# Designing a minibinder against a Fido domain protein

The target was a Fido domain-containing protein from the Microgenomates group. Its site was mostly helical, with a hydrophobic stretch bordered by charged side chains. Every structure and binding outcome here was computed, and none was measured experimentally.

Target sequence: MVSENTSELEHDVDQRIVERVCNLTHQSIYAHARLIREIGGTPGLRDESILNSAISAPFATFYNEDLHPTIFDKAGALMRSISLDHPFVDGNKRVSLTMTAAFLFEHGFALKDSLGDDGIVEFCLSIARGERTVEEIANWLRNNTDRASARSFKKIMEQLHDTASA

Starting minibinder, 87 residues: MIEELVKEFEKDVEEKGFSISDLFEALTKVAMKMKKEGVSKEEIEEVFNRLLDFVKKVLKKRKNPELAEVYIAIFKLFFQEFIKVLE

Co-folded model of the target and the binder:
């Protein structure tokens, strides 16, 4: 049972964050396993608590306010935390990019087609070297994504759900 | 039916040009058609594997190998969410 001091709104926010972290955690483990299988490297989680901390970072609050208020701020925090905290034995840079791109696509943003592979790779390396703040990553993501060409993932899933209800 | 769905997907991707967003838009069209027609889970998985094979060819031809695998991983993550909606 939640605390007696928890408001109905505050309780709903906490539950949504728990669901988001759980889903992102499952996605990161799946992405890791898949990337290691296809590209190589040593599979495995270094520490479960490190993964939990890295996935939770986007949803951190201070006095009940989001430390990372926009979707791009959250994506930047996610990208930075996975890349630097190394929750996995190998593939942390690749998992970081995968999770960030998937998170943004869920919210209707995709990496621009005009963005070359070398630009993506160099930016990911700069994060891994500790050269980027969350704000800098968020700004890079904002500047190097656009709305998905026809539809966002979220809108797509809503339409699929509505068709099933009919 | 599976062959028709896969060929339609391939045609849509080729006609719209080569972008990640267009690949996912084409996937959405296939997904909506499968959901509307009430296909079995086995059929859904077979269609998805055929679509994935095509997507792999497209990405490996046009992208750095490591980035291709990143996008393939994203594609599979969204398929898992698609399956949840159908259940």
């Amino acid at each position: 049972m939640v605390s007696e001091n928890t408001s109905e709104l505050e309780h709903d926010v906490d539950q949504r964050i728990v669901e988001r972290v759980c889903n992102l955690t499952h996605q990161s483990i799946y992405a890791h396993a898949r990337l290691i299988r296809e590209i190589g490297g040593t599979p495995g989680l270094r520490d479960e608590s490190i993964l939990n901390s890295a996935i939770s970072a986007p949803f951190a609050t201070f006095y009940n306010e989001d430390l990372h208020p926009t979707i791009f701020d959250k994506a930047g925090a996610l990208m930075r935390s996975i890349s630097l905290d190394h929750p996995f034995v190998d593939g942390n840079k690749r998992v970081s990019l995968t999770m960030t791109a998937a998170f943004l696509f869920e919210h209707g943003f995709a990496l621009k087609d005009s963005l070359g592979d070398d630009g993506i790779v160099e930016f990911c390396l700069s994060i891994a070297r500790g050269e980027r703040t969350v704000e800098e990553i968020a700004n890079w993501l904002r500047n190097n994504t656009d709305r998905a060409s026809a539809r966002s993932f979220k809108k797509i899933m809503e339409q699929l759900h509505d068709t099933a209800s009919a | 039916m599976i062959e028709e769905l896969v060929k339609e997907f391939e045609k849509d991707v080729e006609e719209k040009g080569f972008s990640i967003s267009d690949l996912f838009e084409a996937l959405t069209k296939v997904a909506m058609k499968m959901k509307k027609e009430g296909v079995s889970k086995e059929e859904i998985e077979e269609v998805f594997n055929r679509l994935l094979d095509f997507v792999k060819k497209v990405l490996k031809k046009r992208k750095n190998p490591e980035l291709a695998e990143v996008y393939i991983a994203i594609f599979k993550l969204f398929f898992q969410e698609f399956i949840k909606v159908l259940e």

Each candidate was made from the incumbent, the best design so far, and compared with it. Edited residues belong to the binder, and the partners they touch belong to the target.

## 1. Positions 35 and 85

The edits were lysine 35 to threonine and valine 85 to glutamine. Lys35 had hydrogen-bonded to the target's Leu160 backbone, while Val85 touched Met157, Leu160 and His161.

Their predicted effect on binding was neutral. Both new residues still reached Leu160, and the lost hydrogen bond seemed dispensable. The starting design remained the incumbent.

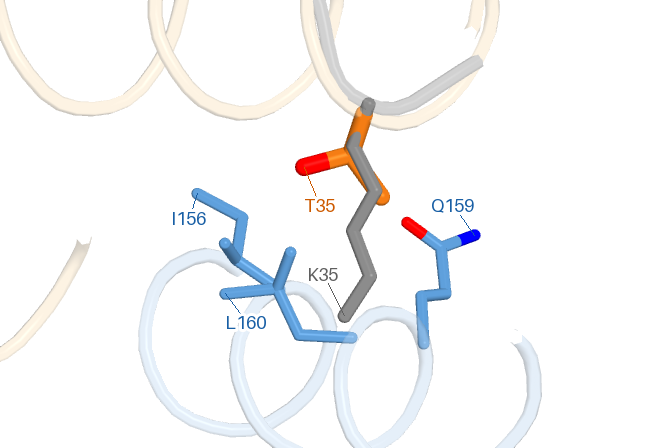
Lysine 35 to threonine near target Ile156, Gln159 and Leu160, with the old binder overlaid on the new pose (old side chain gray, new orange, target blue). These views use one predicted model apiece and draw its polar contacts as dashes; the text counts only contacts that most of the models share.

## 2. Position 20

Isoleucine 20, which grazed the target's Asp113, was changed to leucine.

The computed call was neutral. Leu20 reached Phe105, but this hydrophobic contact brought no clear advantage, and the edit was not kept.

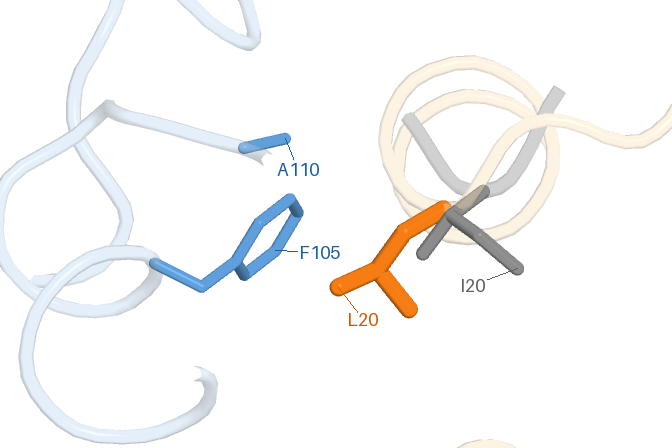
Isoleucine 20 to leucine near target Phe105 and Ala110.

## 3. Position 25

The edit was glutamate 25 to asparagine. Glu25 had only brushed the target's Ser149 and Ala150.

Judged against the incumbent, predicted binding was essentially unchanged. Asn25 stayed at the fringe near Ser149, where charge probably mattered little. The incumbent stood.

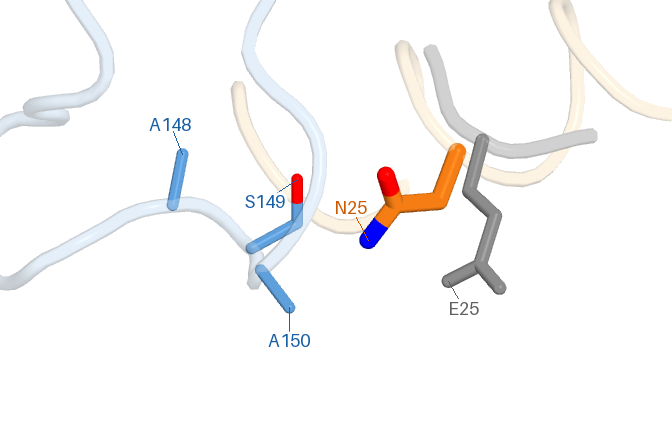
Glutamate 25 to asparagine near target Ala148, Ser149 and Ala150.

## 4. Position 66

Glutamate 66 was changed to valine. It had touched the target's Ile39 and formed a salt bridge with Arg94.

With valine installed, the model gave a roughly equivalent binder, which was not kept. The pose shifted, and Val66 met Asp117 through packing and a backbone hydrogen bond, perhaps offsetting the lost bridge.

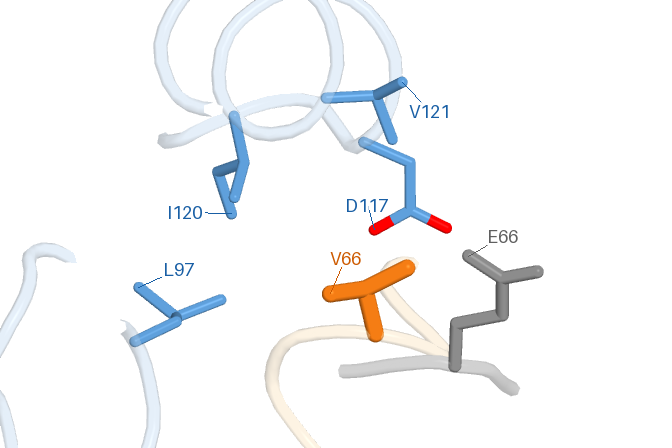
Glutamate 66 to valine near target Leu97, Asp117, Ile120 and Val121, with the old binder overlaid on the new pose.

## 5. Positions 78 and 85

This candidate combined phenylalanine 78 to tyrosine with valine 85 to glutamate. Phe78 had rested against the target's Ala102, Phe105 and Phe153, and Val85 against Met157, Leu160 and His161.

The pair was predicted to weaken binding and was dropped. Tyr78 retained only Phe153, and Glu85 hardly reached Met157. Either polar group might have suited this greasy surface poorly.

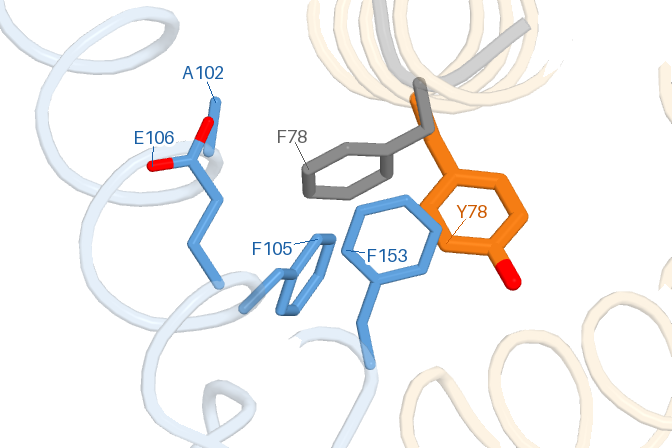
Phenylalanine 78 to tyrosine near target Ala102, Phe105, Glu106 and Phe153.

## 6. Positions 74 and 81

The edits were isoleucine 74 to glutamate and glutamate 81 to histidine. Ile74 had lain against the target's Thr98 and Ala102, and Glu81 against Phe153.

In the model, they hurt binding severely and were discarded. No reliable pose emerged, so new contacts could not be read. Burying a charge at 74 was a plausible cause, though neither edit was tested alone.

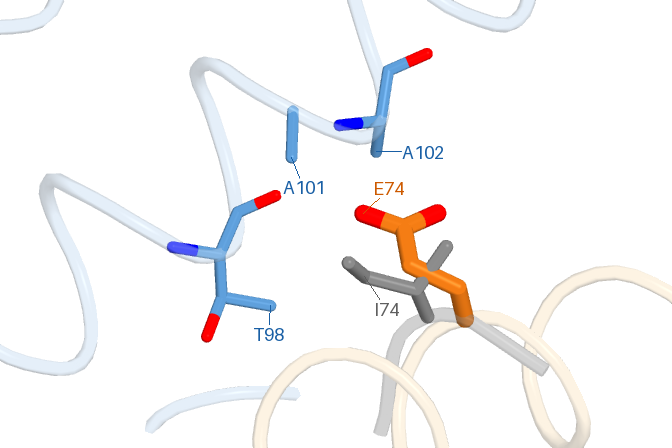
Isoleucine 74 to glutamate near target Thr98, Ala101 and Ala102, with the variant overlaid on the earlier pose.

## 7. Positions 22 and 85

Aspartate 22 to leucine accompanied valine 85 to glutamine. Asp22 had no consistent partner, while Val85 sat by the target's Met157, Leu160 and His161.

The predicted effect was neutral, leaving the incumbent in place. Leu22 also found no steady partner, and Gln85 held only Met157. This helix end again appeared to tolerate an uncharged polar residue.

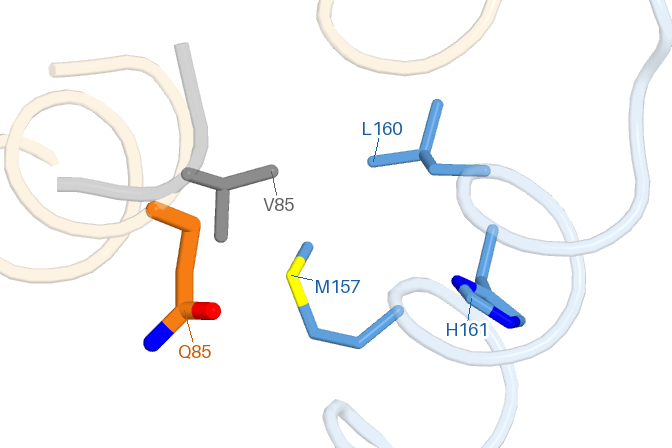
Valine 85 to glutamine near target Met157, Leu160 and His161.

## 8. Positions 69 and 77

The edits were glutamate 69 to tyrosine and leucine 77 to methionine. Glu69 had paired with the target's Arg34 and touched Ile39 and the like-charged Glu38. Leu77 had contacted Gln27 and Tyr30.

The computed call was unfavorable, and both were dropped. Tyr69 kept only Ile39, and Met77 only Tyr30. The lost salt bridge, the reduced packing or both could have been responsible.

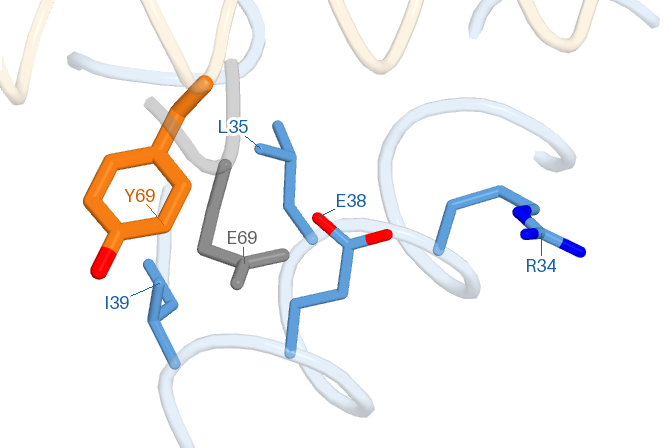
Glutamate 69 to tyrosine near target Arg34, Leu35, Glu38 and Ile39.

## 9. Positions 24 and 80

This candidate combined phenylalanine 24 to histidine with glutamine 80 to valine. The old residues had touched the target's Phe105 and Tyr30, respectively.

Against the incumbent, the pair conferred improved predicted binding and was carried forward. Both positions kept their partners, while binder Lys56 and Lys60 gained salt bridges to target Glu38. Valine may have offered Tyr30 a better nonpolar surface, but neither edit could be credited separately.

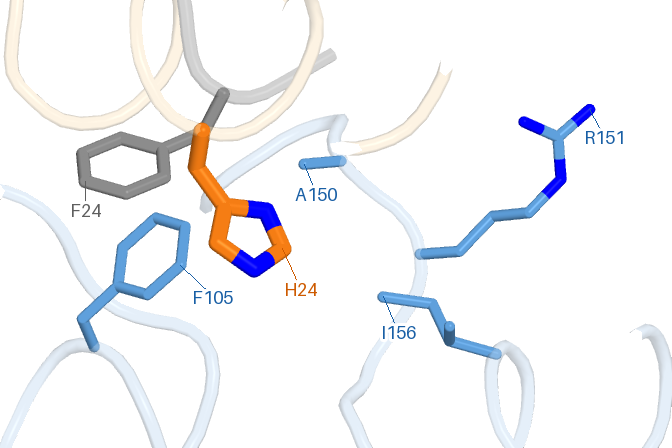
Phenylalanine 24 to histidine near target Phe105, Ala150, Arg151 and Ile156.

## 10. Position 78

The sole edit was phenylalanine 78 to tyrosine. In the new incumbent, Phe78 leaned on the target's Phe105.

With tyrosine installed, the candidate was modelled as a far inferior binder and set aside. Tyr78 touched both Phe105 and Phe153, yet the binder's salt bridges to Glu38 disappeared. The hydroxyl was probably costly to bury in these nonpolar surroundings.

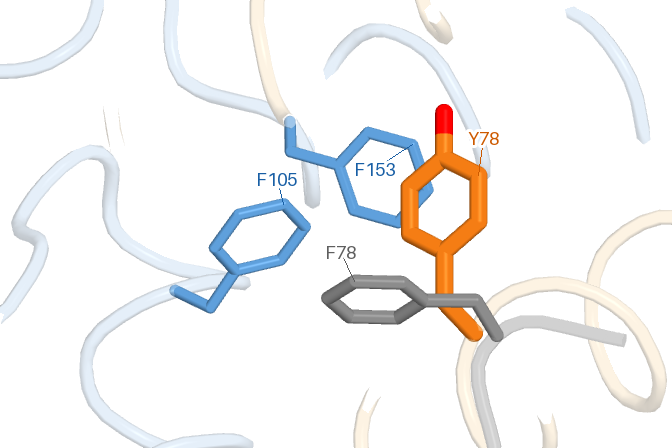
Phenylalanine 78 to tyrosine near target Phe105 and Phe153.

## 11. Positions 20 and 76

The edits were isoleucine 20 to leucine and lysine 76 to tyrosine. Ile20 now touched the target's Phe105. Lys76 bridged to Glu38 and lay against Tyr30 and the similarly positive Arg34.

The pair was predicted to strengthen binding and gave a new incumbent. Leu20 kept Phe105, while Tyr76 packed against Tyr30 and Arg34 without charge repulsion. Leucine's earlier neutrality pointed toward the tyrosine, although that comparison involved a different background.

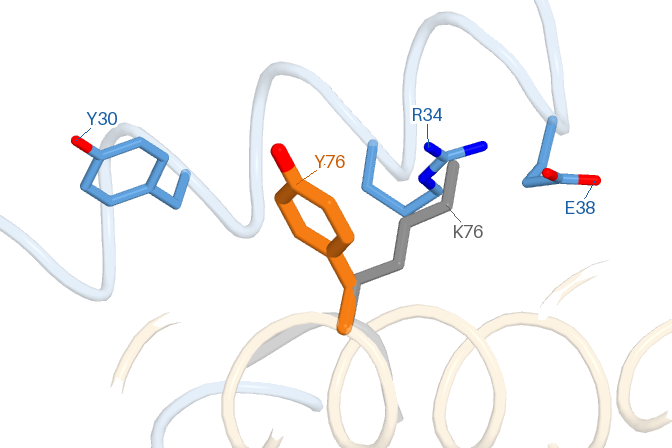
Lysine 76 to tyrosine near target Tyr30, Arg34 and Glu38.

## 12. Position 67

Leucine 67, then in contact with the target's Ile120, was changed to isoleucine.

The edit helped binding in the model and joined the incumbent. Ile67 touched Asp117, Ile120 and Val121, and binder Lys63 and Asn64 regained their salt bridge and backbone hydrogen bond to Asp117. Branching nearer the backbone may have seated the neighboring loop better.

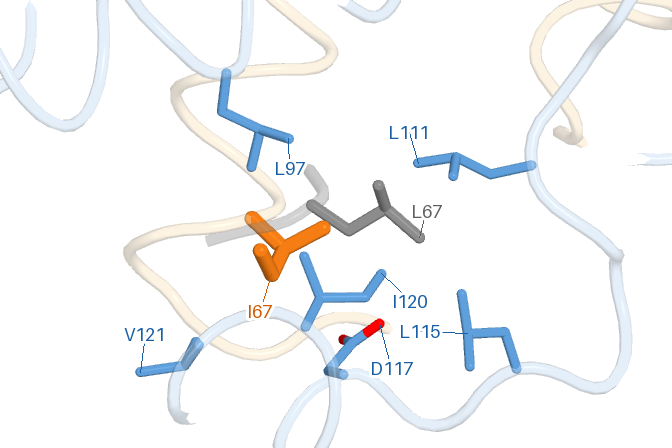
Leucine 67 to isoleucine near target Leu97, Leu111, Leu115, Asp117, Ile120 and Val121.

## 13. Positions 66 and 78

Glutamate 66 to valine accompanied phenylalanine 78 to tyrosine. Glu66 had bridged to the target's Arg94 and touched Val121, while Phe78 met Phe105.

The predicted effect was strongly negative, so the incumbent stood. Val66 touched Arg94 and Asp117, Tyr78 added Phe153, and the binder's loop lost its bonds to Asp117. Earlier single edits made tyrosine the likelier cause.

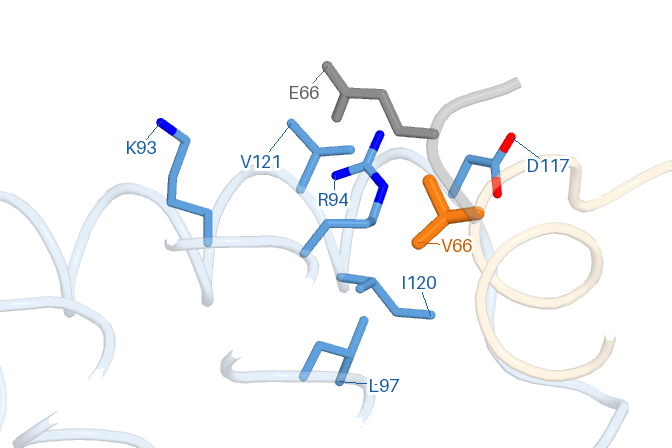
Glutamate 66 to valine near target Lys93, Arg94, Leu97, Asp117, Ile120 and Val121.

## 14. Positions 82 and 85

The edits were phenylalanine 82 to tyrosine and valine 85 to alanine. Both old residues had touched the target's Phe153, and Val85 also Met157.

The computed call was unfavorable, and neither was kept. Tyr82 reached Phe153, Ile156, Met157 and Leu160, while Ala85 touched the last two. These broader contacts did not explain the decline.

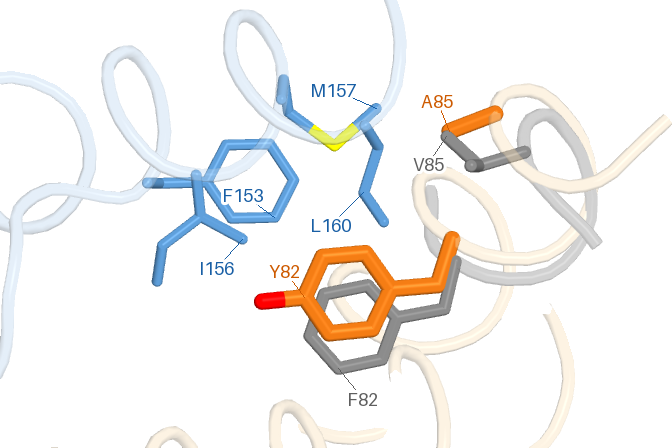
Phenylalanine 82 to tyrosine and valine 85 to alanine near target Phe153, Ile156, Met157 and Leu160.

## 15. Positions 73 and 81

This candidate combined alanine 73 to aspartate with glutamate 81 to glutamine. Ala73 had nestled against the target's Leu35, while Glu81 skimmed Asn23 and Gln27.

Against the incumbent, predicted binding was greatly diminished, and both edits were dropped. Asp73 bridged to Arg34 and Gln81 hydrogen-bonded to Glu106. Those gains may not have repaid the cost of putting a charge in a snug nonpolar spot, though the edits were not separated.

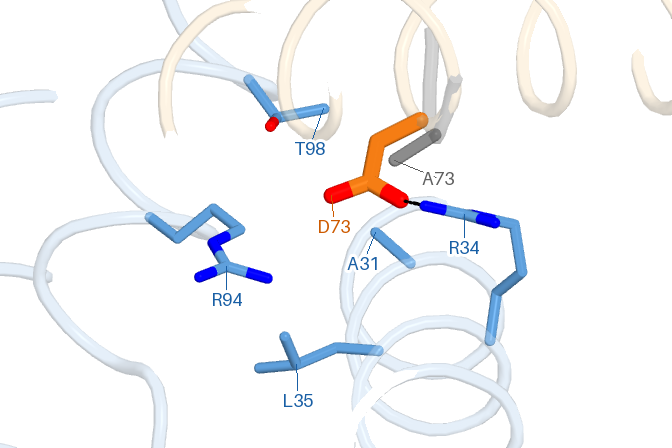
Alanine 73 to aspartate near target Ala31, Arg34, Leu35, Arg94 and Thr98.

## What the predictions favored

The best design was candidate 12, carrying Leu20, His24, Ile67, Tyr76 and Val80. Its predicted binding far exceeded the starting design's, and its interface was modelled confidently.

Final sequence: MIEELVKEFEKDVEEKGFSLSDLHEALTKVAMKMKKEGVSKEEIEEVFNRLLDFVKKVLKKRKNPEIAEVYIAIFYLFFVEFIKVLE

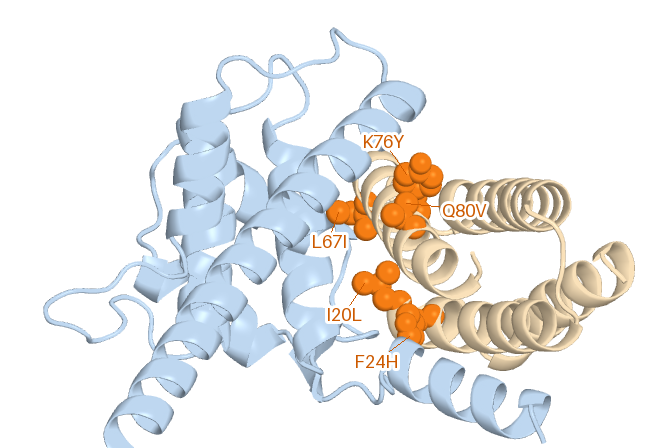
The final complex, with the target pale blue, the binder pale orange and side chains changed from the start as orange spheres.

The predictions favored a nonpolar core along the binder's fourth helix: Ile67 against target Ile120 and Val121, Val70 against Leu97, a small Ala73 against Leu35, Ile74 against Thr98, Phe78 against Phe105, and Phe82 and Val85 against Phe153. Beside it, binder Tyr76 and Val80 covered Tyr30, while Leu20 and His24 met Phe105.

At the rim, the favored design used complementary charges: binder Lys56 and Lys60 toward target Glu38, Lys63 toward Asp117, and Glu66 and Glu69 toward Arg94, although Glu66 had been replaceable in the starting design.

The predictions argued most clearly against tyrosine at binder position 78 and, from paired edits only, against acids at 73 and 74. Extra contacts alone did not ensure better predicted binding, particularly when they brought polar groups into the core.